The starting design was a 64-residue minibinder that laid two helices against an SMI1/KNR4 family protein from Flavobacteriales. All structures and binding effects described here were computed, not measured.

Target: MNHGEINKEVTERLKQIYAPYFDSEYLDQNLEVPRIYTDNVQKLDVGDLYSLSRALSNTESWTKMFDDEFLERRDANQLTKNDKLFLVIGEWGSHHEFLLCCDKSSEDFAKIFDFNDAHPWCGHHNEVEWADFREFLKEDFKIDLE

Starting binder: MFEEILQRIYDMFEDLKDMKKEAKRELGVEDYAEMREILKNAHNAVYALFVSVVEVRDRYRRRQ

Co-folded model of the target and the binder:
């Protein structure tokens, strides 16, 4: 499977994960997994980065952990900018995840968030930390993509 | 009291991120990778502290 086919498959799997929480039209129009991530992550040997399969599995688990909260906010029309279409792409220790924004409608599309579930409201670890996957690898792992 | 302890724990999480950034600036690739792992272990310890403090706080509040 070439890179474009892999990216499309991952994107479709991610749409299925978010289908309980978002309108299908919204997901079809706006959900996209950035190519720079899917084209490169499987070539890297970095223990804190998940494989594509594991990223999807962890994202599904992550959304189910907050299942009632997501549904309540959706039903109340209170989904916020922090309820973006994330893919969990890795971790730096227990409950410290890296979230890739896959929402094309967001000003944060393709950006990487540093999320710590101890601080959902403090902003300390739920802020945009890197402009894209290239910067994330460079800044957090000292890996230069070409 | 609990709020002050929790605020210091939140500051520790930020300090660990800052230490990782400083190590990235100062160290070569292999030394940075090692320091990154060391700081990750410290993060796990601070997270365990956070969980424990919250549990003690919640028990204390229920007894009030």
């Amino acid at each position: 499977m070439n890179h474009g086919e892999i990216n499309k498959e991952v994107t479709e799997r991610l749409k299925q994960i978010y289908a309980p929480y978002f309108d299908s039209e919204y997901l079809d129009q706006n959900l996209e997994v950035p190519r720079i991530y899917t084209d490169n992550v499987q070539k890297l040997d970095v223990g804190d980065l998940y494989s594509l399969s594991r990223a999807l599995s962890n994202t599904e688990s992550w959304t189910k952990m907050f299942d009632d909260e997501f549904l309540e906010r959706r039903d109340a029309n209170q989904l916020t900018k922090n309820d973006k279409l994330f893919l969990v792409i890795g971790e730096w220790g227990s409950h410290h995840e890296f979230l890739l924004c896959c929402d094309k409608s967001s000003e944060d599309f393709a950006k990487i968030f540093d999320f710590n579930d101890a601080h959902p409201w403090c902003g300390h670890h739920n802020e945009v930390e890197w402009a894209d996957f290239r910067e994330f690898l460079k800044e957090d792992f000292k890996i230069d993509l070409e | 009291m609990f709020e002050e302890i929790l605020q210091r724990i939140y500051d520790m999480f930020e300090d660990l991120k800052d230490m990782k950034k400083e190590a990235k600036r100062e160290l070569g690739v292999e030394d940075y990778a090692e320091m990154r792992e060391i700081l990750k272990n410290a993060h796990n310890a601070v997270y365990a502290l956070f969980v424990s403090v919250v549990e003690v706080r919640d028990r204390y509040r229920r007894r009030q």

The binder's second helix ran from the target's Asp140, Phe141 and Lys142, across Trp92 and the loop at Ser94, to Asp117 and Ala118. Its first helix lay alongside, with lysines forming salt bridges to the target's Asp114, Glu129, Glu139 and Asp140. Each change below was made to the best binder so far, the incumbent.

## Phe13His

Phe13, in the first helix, rested against the target's Ala118. The histidine variant was predicted to bind more weakly than the starting design and was dropped. It could not be placed reliably on the target, but a smaller, more polar ring may have been a poorer partner for alanine's methyl group.

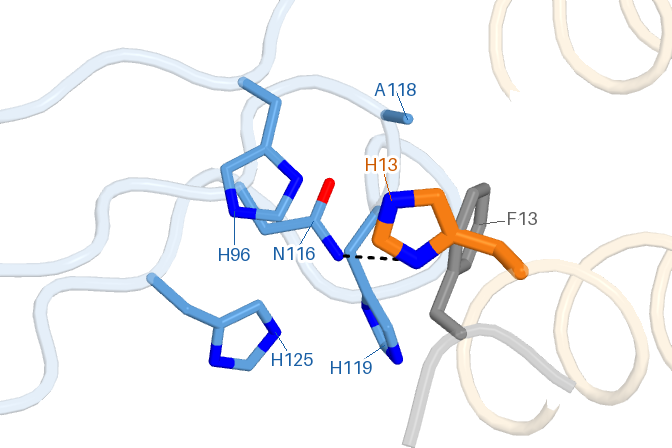
Phe13His near the target's His96, Asn116 and Ala118, with the old side chain gray, the new one orange and target residues blue. In every panel, a dashed line is a polar contact in that particular model; only those that persist from model to model count as bonds in the text.

## Tyr32Phe

Tyr32, early in the second helix, lay against the target's Asp140, Phe141 and Lys142 and hydrogen-bonded to the Asp140 backbone. In the model, removing its hydroxyl appeared to improve binding, and Tyr32Phe became the incumbent.

Phenylalanine lost the hydrogen bond but kept the packing. Elsewhere, the binder's Lys17, Lys20 and Lys40 gained packing against the target's His96, Asp140 and Asp48, respectively. Perhaps the ring was the useful part, and shedding the hydroxyl let the helices settle better.

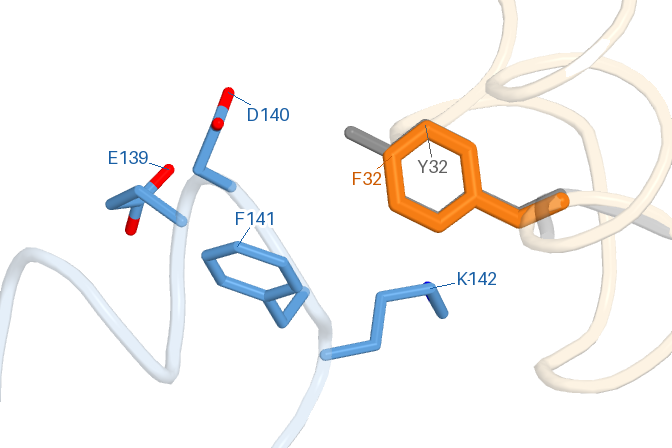
Tyr32Phe beside the target's Asp140, Phe141 and Lys142.

## Asn44Ser

Asn44, in the second helix, hydrogen-bonded to the backbone of the target's Ser94. With serine there, affinity was estimated to be far below the incumbent's. Serine still bonded to that backbone, so the contacts did not explain the loss.

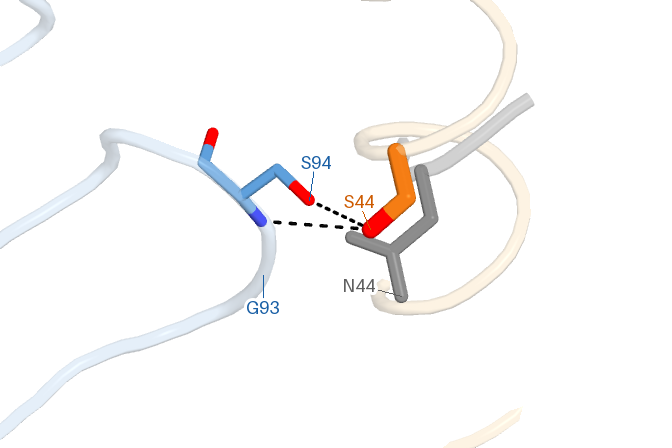
Asn44Ser next to the target's Gly93 and Ser94.

## Lys40His

One turn earlier, Lys40 formed a salt bridge with the target's Asp48 and lay along Asp48, Trp92 and Gly93. The histidine variant came out as a much looser binder in the prediction. No dependable arrangement emerged for it. Being shorter and mostly uncharged, histidine probably could not replace lysine's reach or its attraction to the aspartate.

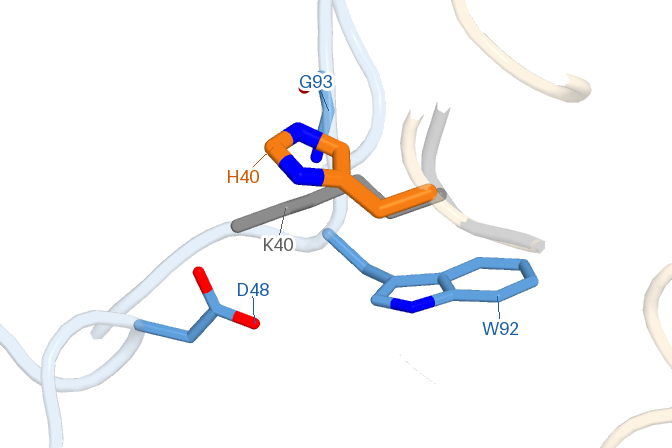
Lys40His laid onto the earlier design's pose, with the target's Asp48, Trp92 and Gly93.

## Asn44Arg

This change put arginine in place of the asparagine that bonded to the target's Ser94 backbone. The binder was expected to hold on far more loosely than the incumbent. Its position on the target was uncertain, though a long, charged side chain may simply have fitted badly so close to the target's main chain.

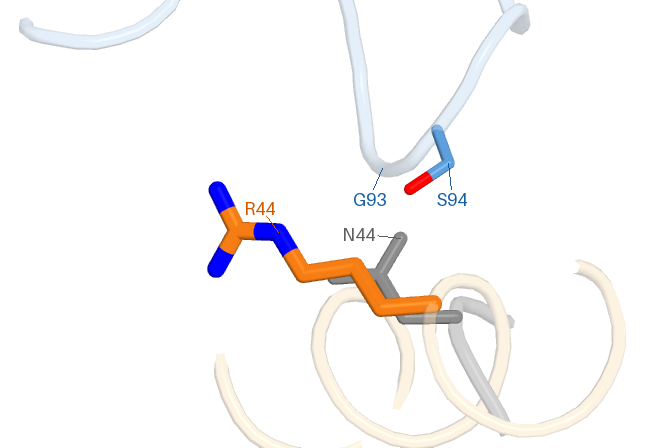
Asn44Arg by the target's Gly93 and Ser94.

## His43Met

His43, in the second helix, touched the target's Gly93 and His96 and hydrogen-bonded to the Ser94 backbone. With methionine, the binder was a weaker predicted hit than the incumbent.

Methionine packed against the target's Trp92 and His96 but made no bond to Ser94. The binder's Tyr47 also lost its hydrogen bond to the target's Asp117, while its Tyr10 picked up contacts with Cys122 and His124 on the target. The new packing apparently did not make up for the missing polar interactions.

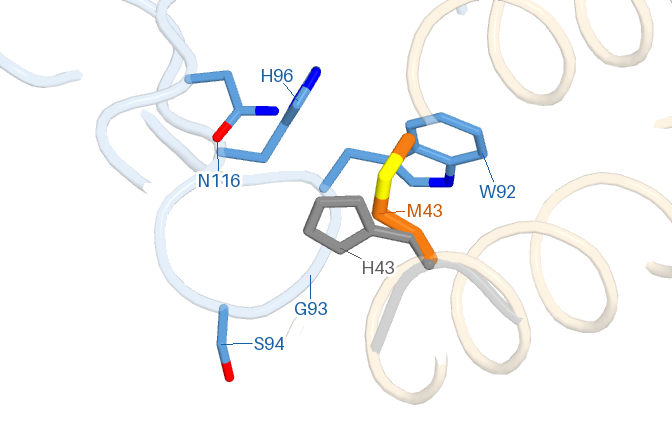
His43Met among the target's Trp92, Ser94 and His96.

## Phe32Gly

Glycine removed the ring that sat against the target's Asp140, Phe141 and Lys142. This variant was predicted to show much weaker binding, so Phe32 stayed. The model gave no trustworthy placement. Losing the ring presumably emptied that patch of the interface, and glycine's flexibility may also have destabilized the helix.

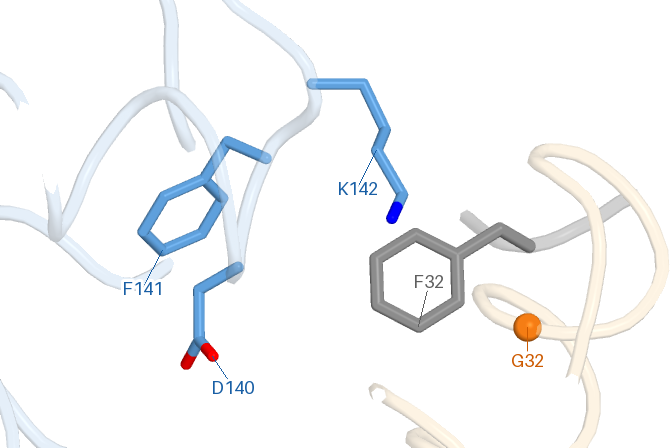
Phe32Gly opposite the target's Asp140, Phe141 and Lys142.

## Arg36Val

Arg36, in the second helix, formed salt bridges with the target's Asp48 and Asp140 and leaned on Trp92 and Phe141. It also hydrogen-bonded to the Asp140 backbone, while its own backbone bonded to Trp92. In the model, valine appeared to leave the binder far worse at binding.

The resulting complex was too uncertain to read contacts from. A short, neutral side chain could hardly have linked the two aspartates, and valine's branching tends to suit helices poorly.

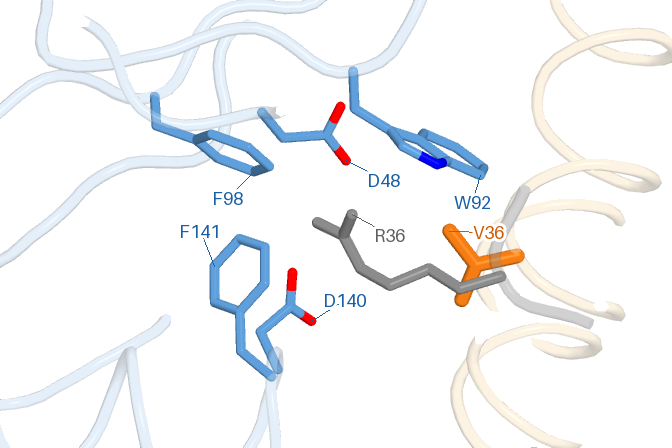
Arg36Val with the target's Asp48, Trp92, Asp140 and Phe141.

## Glu14Lys

Glu14, in the first helix, only grazed the target's His119. With its charge reversed, affinity was estimated to be close to the incumbent's, and the change was not kept. The lysine found no consistent partner, suggesting that extra positive charge offered little at the fringe of this interface.

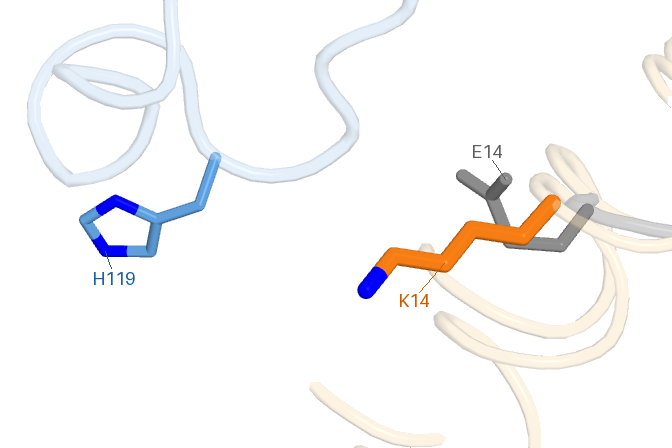
Glu14Lys near the target's His119.

## His43Arg

Arginine replaced the histidine that contacted the target's Gly93, His96 and Ser94 backbone. The calculation pointed to a tighter binder, and His43Arg joined Tyr32Phe in the incumbent.

Arginine kept the Ser94 backbone bond, packed against the target's Trp92 and His96, and added hydrogen bonds to His96 and Asn116. Methionine had reached the same packing partners without benefit, so the gain plausibly came from arginine's polar tip, which can donate hydrogen bonds in several directions.

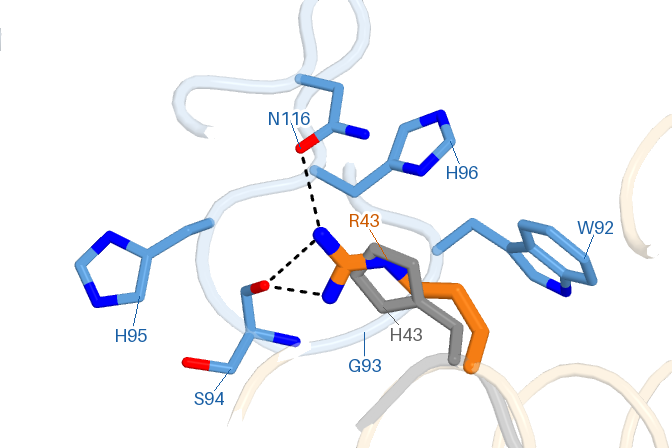
His43Arg among the target's Trp92, Ser94, His96 and Asn116.

## Leu27Asp

Leu27, in the loop between the helices, made only light contact with the target's Lys142. After the change to aspartate, the binder was expected to grip much more loosely than the incumbent. No reliable pose was found, and so slight an original contact did not explain the drop. Leucine may have helped to organize the binder's own turn.

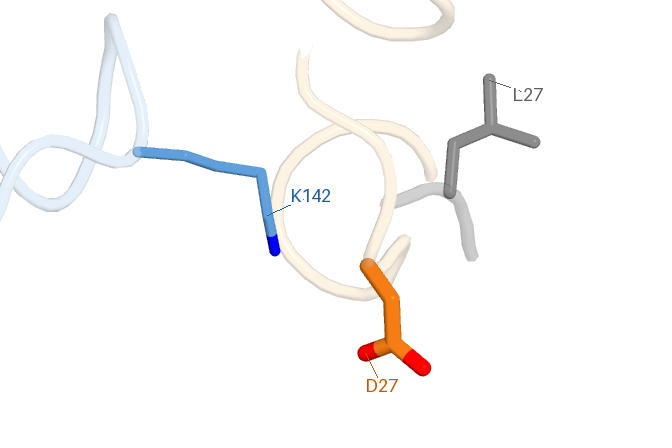
Leu27Asp laid onto the earlier design's pose, beside the target's Lys142.

## Tyr47Leu

Tyr47, further along the second helix, lay against the target's His95 and Ala118 and hydrogen-bonded to Asp117. The leucine version was a far weaker predicted hit. It had no well-defined position on the target, but a branched aliphatic group was probably a poor substitute for a flat ring with a polar edge.

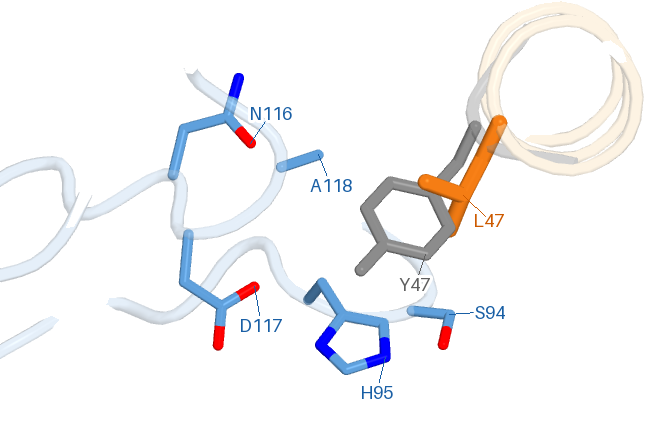
Tyr47Leu facing the target's His95, Asp117 and Ala118.

## Tyr47Phe

This change kept the same tyrosine's ring and removed the hydroxyl that bonded to the target's Asp117. Binding was predicted to be weaker than the incumbent's, though the loss was smaller than with leucine. Phenylalanine packed against the target's Ser94, His95 and Ala118 with no hydrogen bond. The ring seemed to supply part of what the site preferred, and polarity another part.

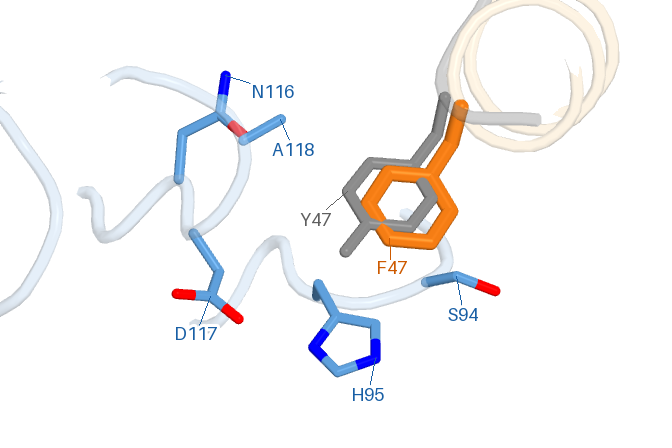
Tyr47Phe with the target's Ser94, His95, Asp117 and Ala118.

## Lys24Ser

Lys24, late in the first helix, formed a salt bridge with the target's Glu139, packed against Glu139 and Lys142, and bonded through its own backbone to Lys142. In the model, serine appeared to make the binder better, and Lys24Ser was carried forward.

Serine traded the salt bridge for a hydrogen bond to the Glu139 backbone and retained the bond to Lys142. The binder's Lys17 gained packing against the target's Glu129, while its Lys40 lost packing against Asp48. Exposed salt bridges are often worth little, and a short, neutral residue may have eased crowding or repulsion beside the target's lysine.

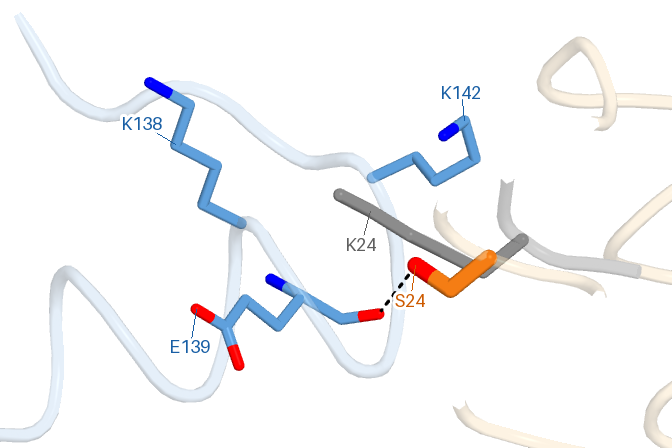
Lys24Ser alongside the target's Lys138, Glu139 and Lys142.

## Arg36Phe

Phenylalanine replaced the arginine that linked the target's Asp48 and Asp140 over Trp92 and Phe141. Estimated affinity fell far below the incumbent's.

The ring packed against those same residues, the backbone bond to Trp92 survived, and the binder's Ser24 gained packing against the target's Glu139. However, the salt bridges and the bond to the Asp140 backbone were gone. Together with the valine result, this suggested that the site called for charge and hydrogen bonding as well as bulk.

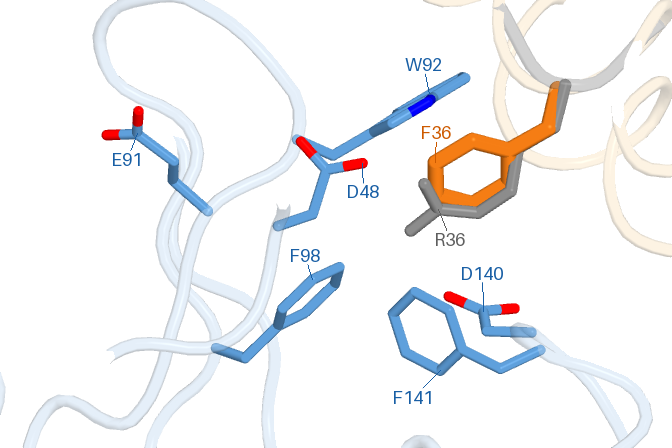
Arg36Phe amid the target's Asp48, Trp92, Asp140 and Phe141.

## Lys20Tyr

Lys20, in the first helix, stretched along the target's Trp92 and Asp140 and formed a salt bridge with the latter. Tyrosine gave what was computed to be a much looser binder. The model could not settle on a placement. The likely costs were the lost charge pair and a rigid ring where a flexible chain had fitted.

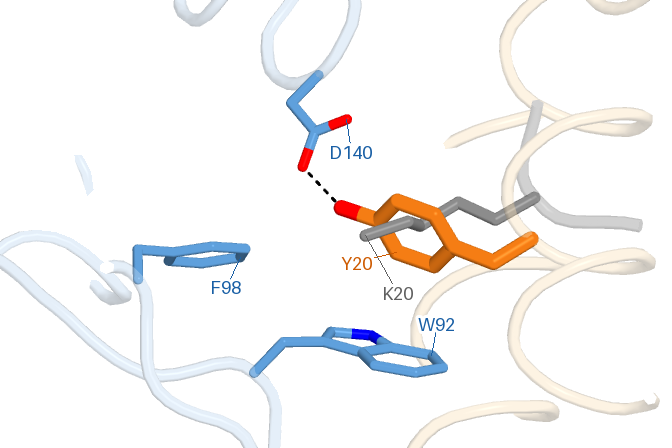
Lys20Tyr near the target's Trp92, Phe98 and Asp140.

## Phe13Tyr

Tyrosine added a hydroxyl to the ring resting on the target's Ala118. The variant was predicted to bind more weakly than the incumbent.

The new residue left Ala118, packed against the target's Asn116 and hydrogen-bonded to the Ser94 backbone. The binder's Arg43 lost its bonds to those same partners, and its Lys17 lost packing against the target's Glu129. Tyrosine seemed to compete with Arg43, and, as with histidine, a more polar ring served this position less well.

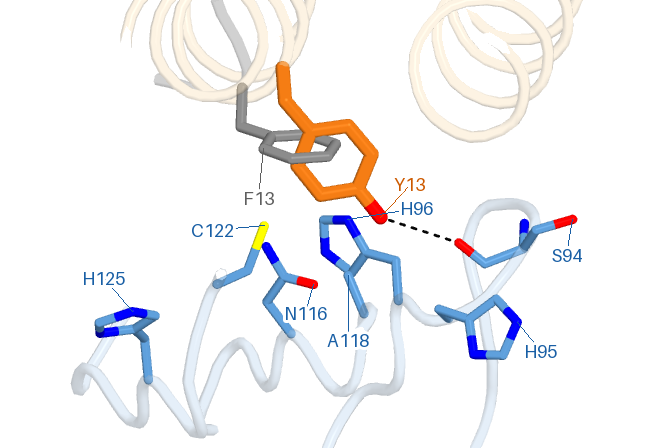
Phe13Tyr beside the target's Ser94, Asn116 and Ala118.

## Tyr47His

Histidine replaced the tyrosine that touched the target's His95 and Ala118 and bonded to Asp117. Modelled binding appeared about the same, and the incumbent stayed.

Histidine kept only the packing against His95, so the contacts did not explain why it was tolerated. The Asp117 bond was apparently dispensable here. A polar aromatic ring may have been enough, although leucine and phenylalanine had been tried before Lys24Ser was added.

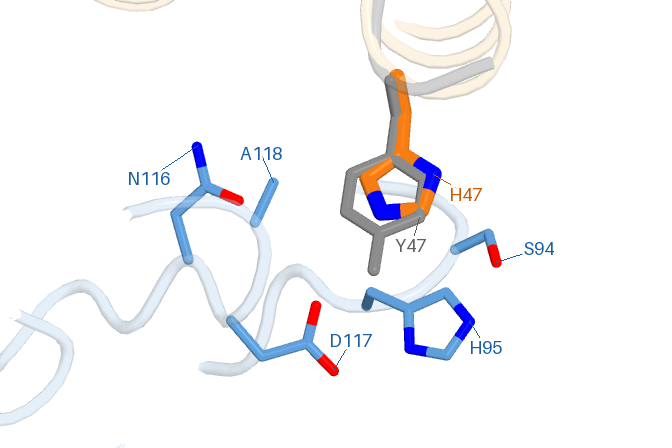
Tyr47His by the target's His95, Asp117 and Ala118.

## The resulting design

The best design was Tyr32Phe/His43Arg/Lys24Ser, predicted to bind far better than the start and with a confidently modelled interface.

Final binder: MFEEILQRIYDMFEDLKDMKKEASRELGVEDFAEMREILKNARNAVYALFVSVVEVRDRYRRRQ

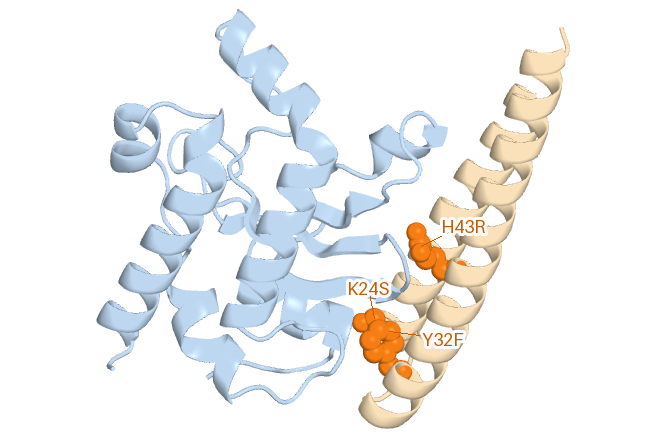
The final complex, with the target pale blue, the binder pale orange and the side chains of Tyr32Phe/His43Arg/Lys24Ser as orange spheres.

The predictions favored long, positively charged side chains at binder positions 20, 36 and 40, where they could lie across the target's Trp92 and reach Asp48 or Asp140. Every replacement tried there was very costly. Nearby, they favored arginine at binder position 43, bonding to the target's Ser94, His96 and Asn116, and asparagine at position 44.

Around that center, the preferred binder residues were a nonpolar phenylalanine at 13 and 32, a polar ring such as tyrosine or histidine at 47, a small serine at 24 and leucine in the loop at 27. The binder's Lys17 and Lys21 paired with the acidic patch at the target's Asp114 and Glu129, and its Leu6 and Tyr10 rested on the target's Trp121, but none of these was varied, so their importance remained untested.

The predictions argued against trading the central charges for hydrophobic bulk, stripping the rings from binder positions 32 or 47, putting aspartate at 27, or adding a polar group that competed for partners another binder residue already held.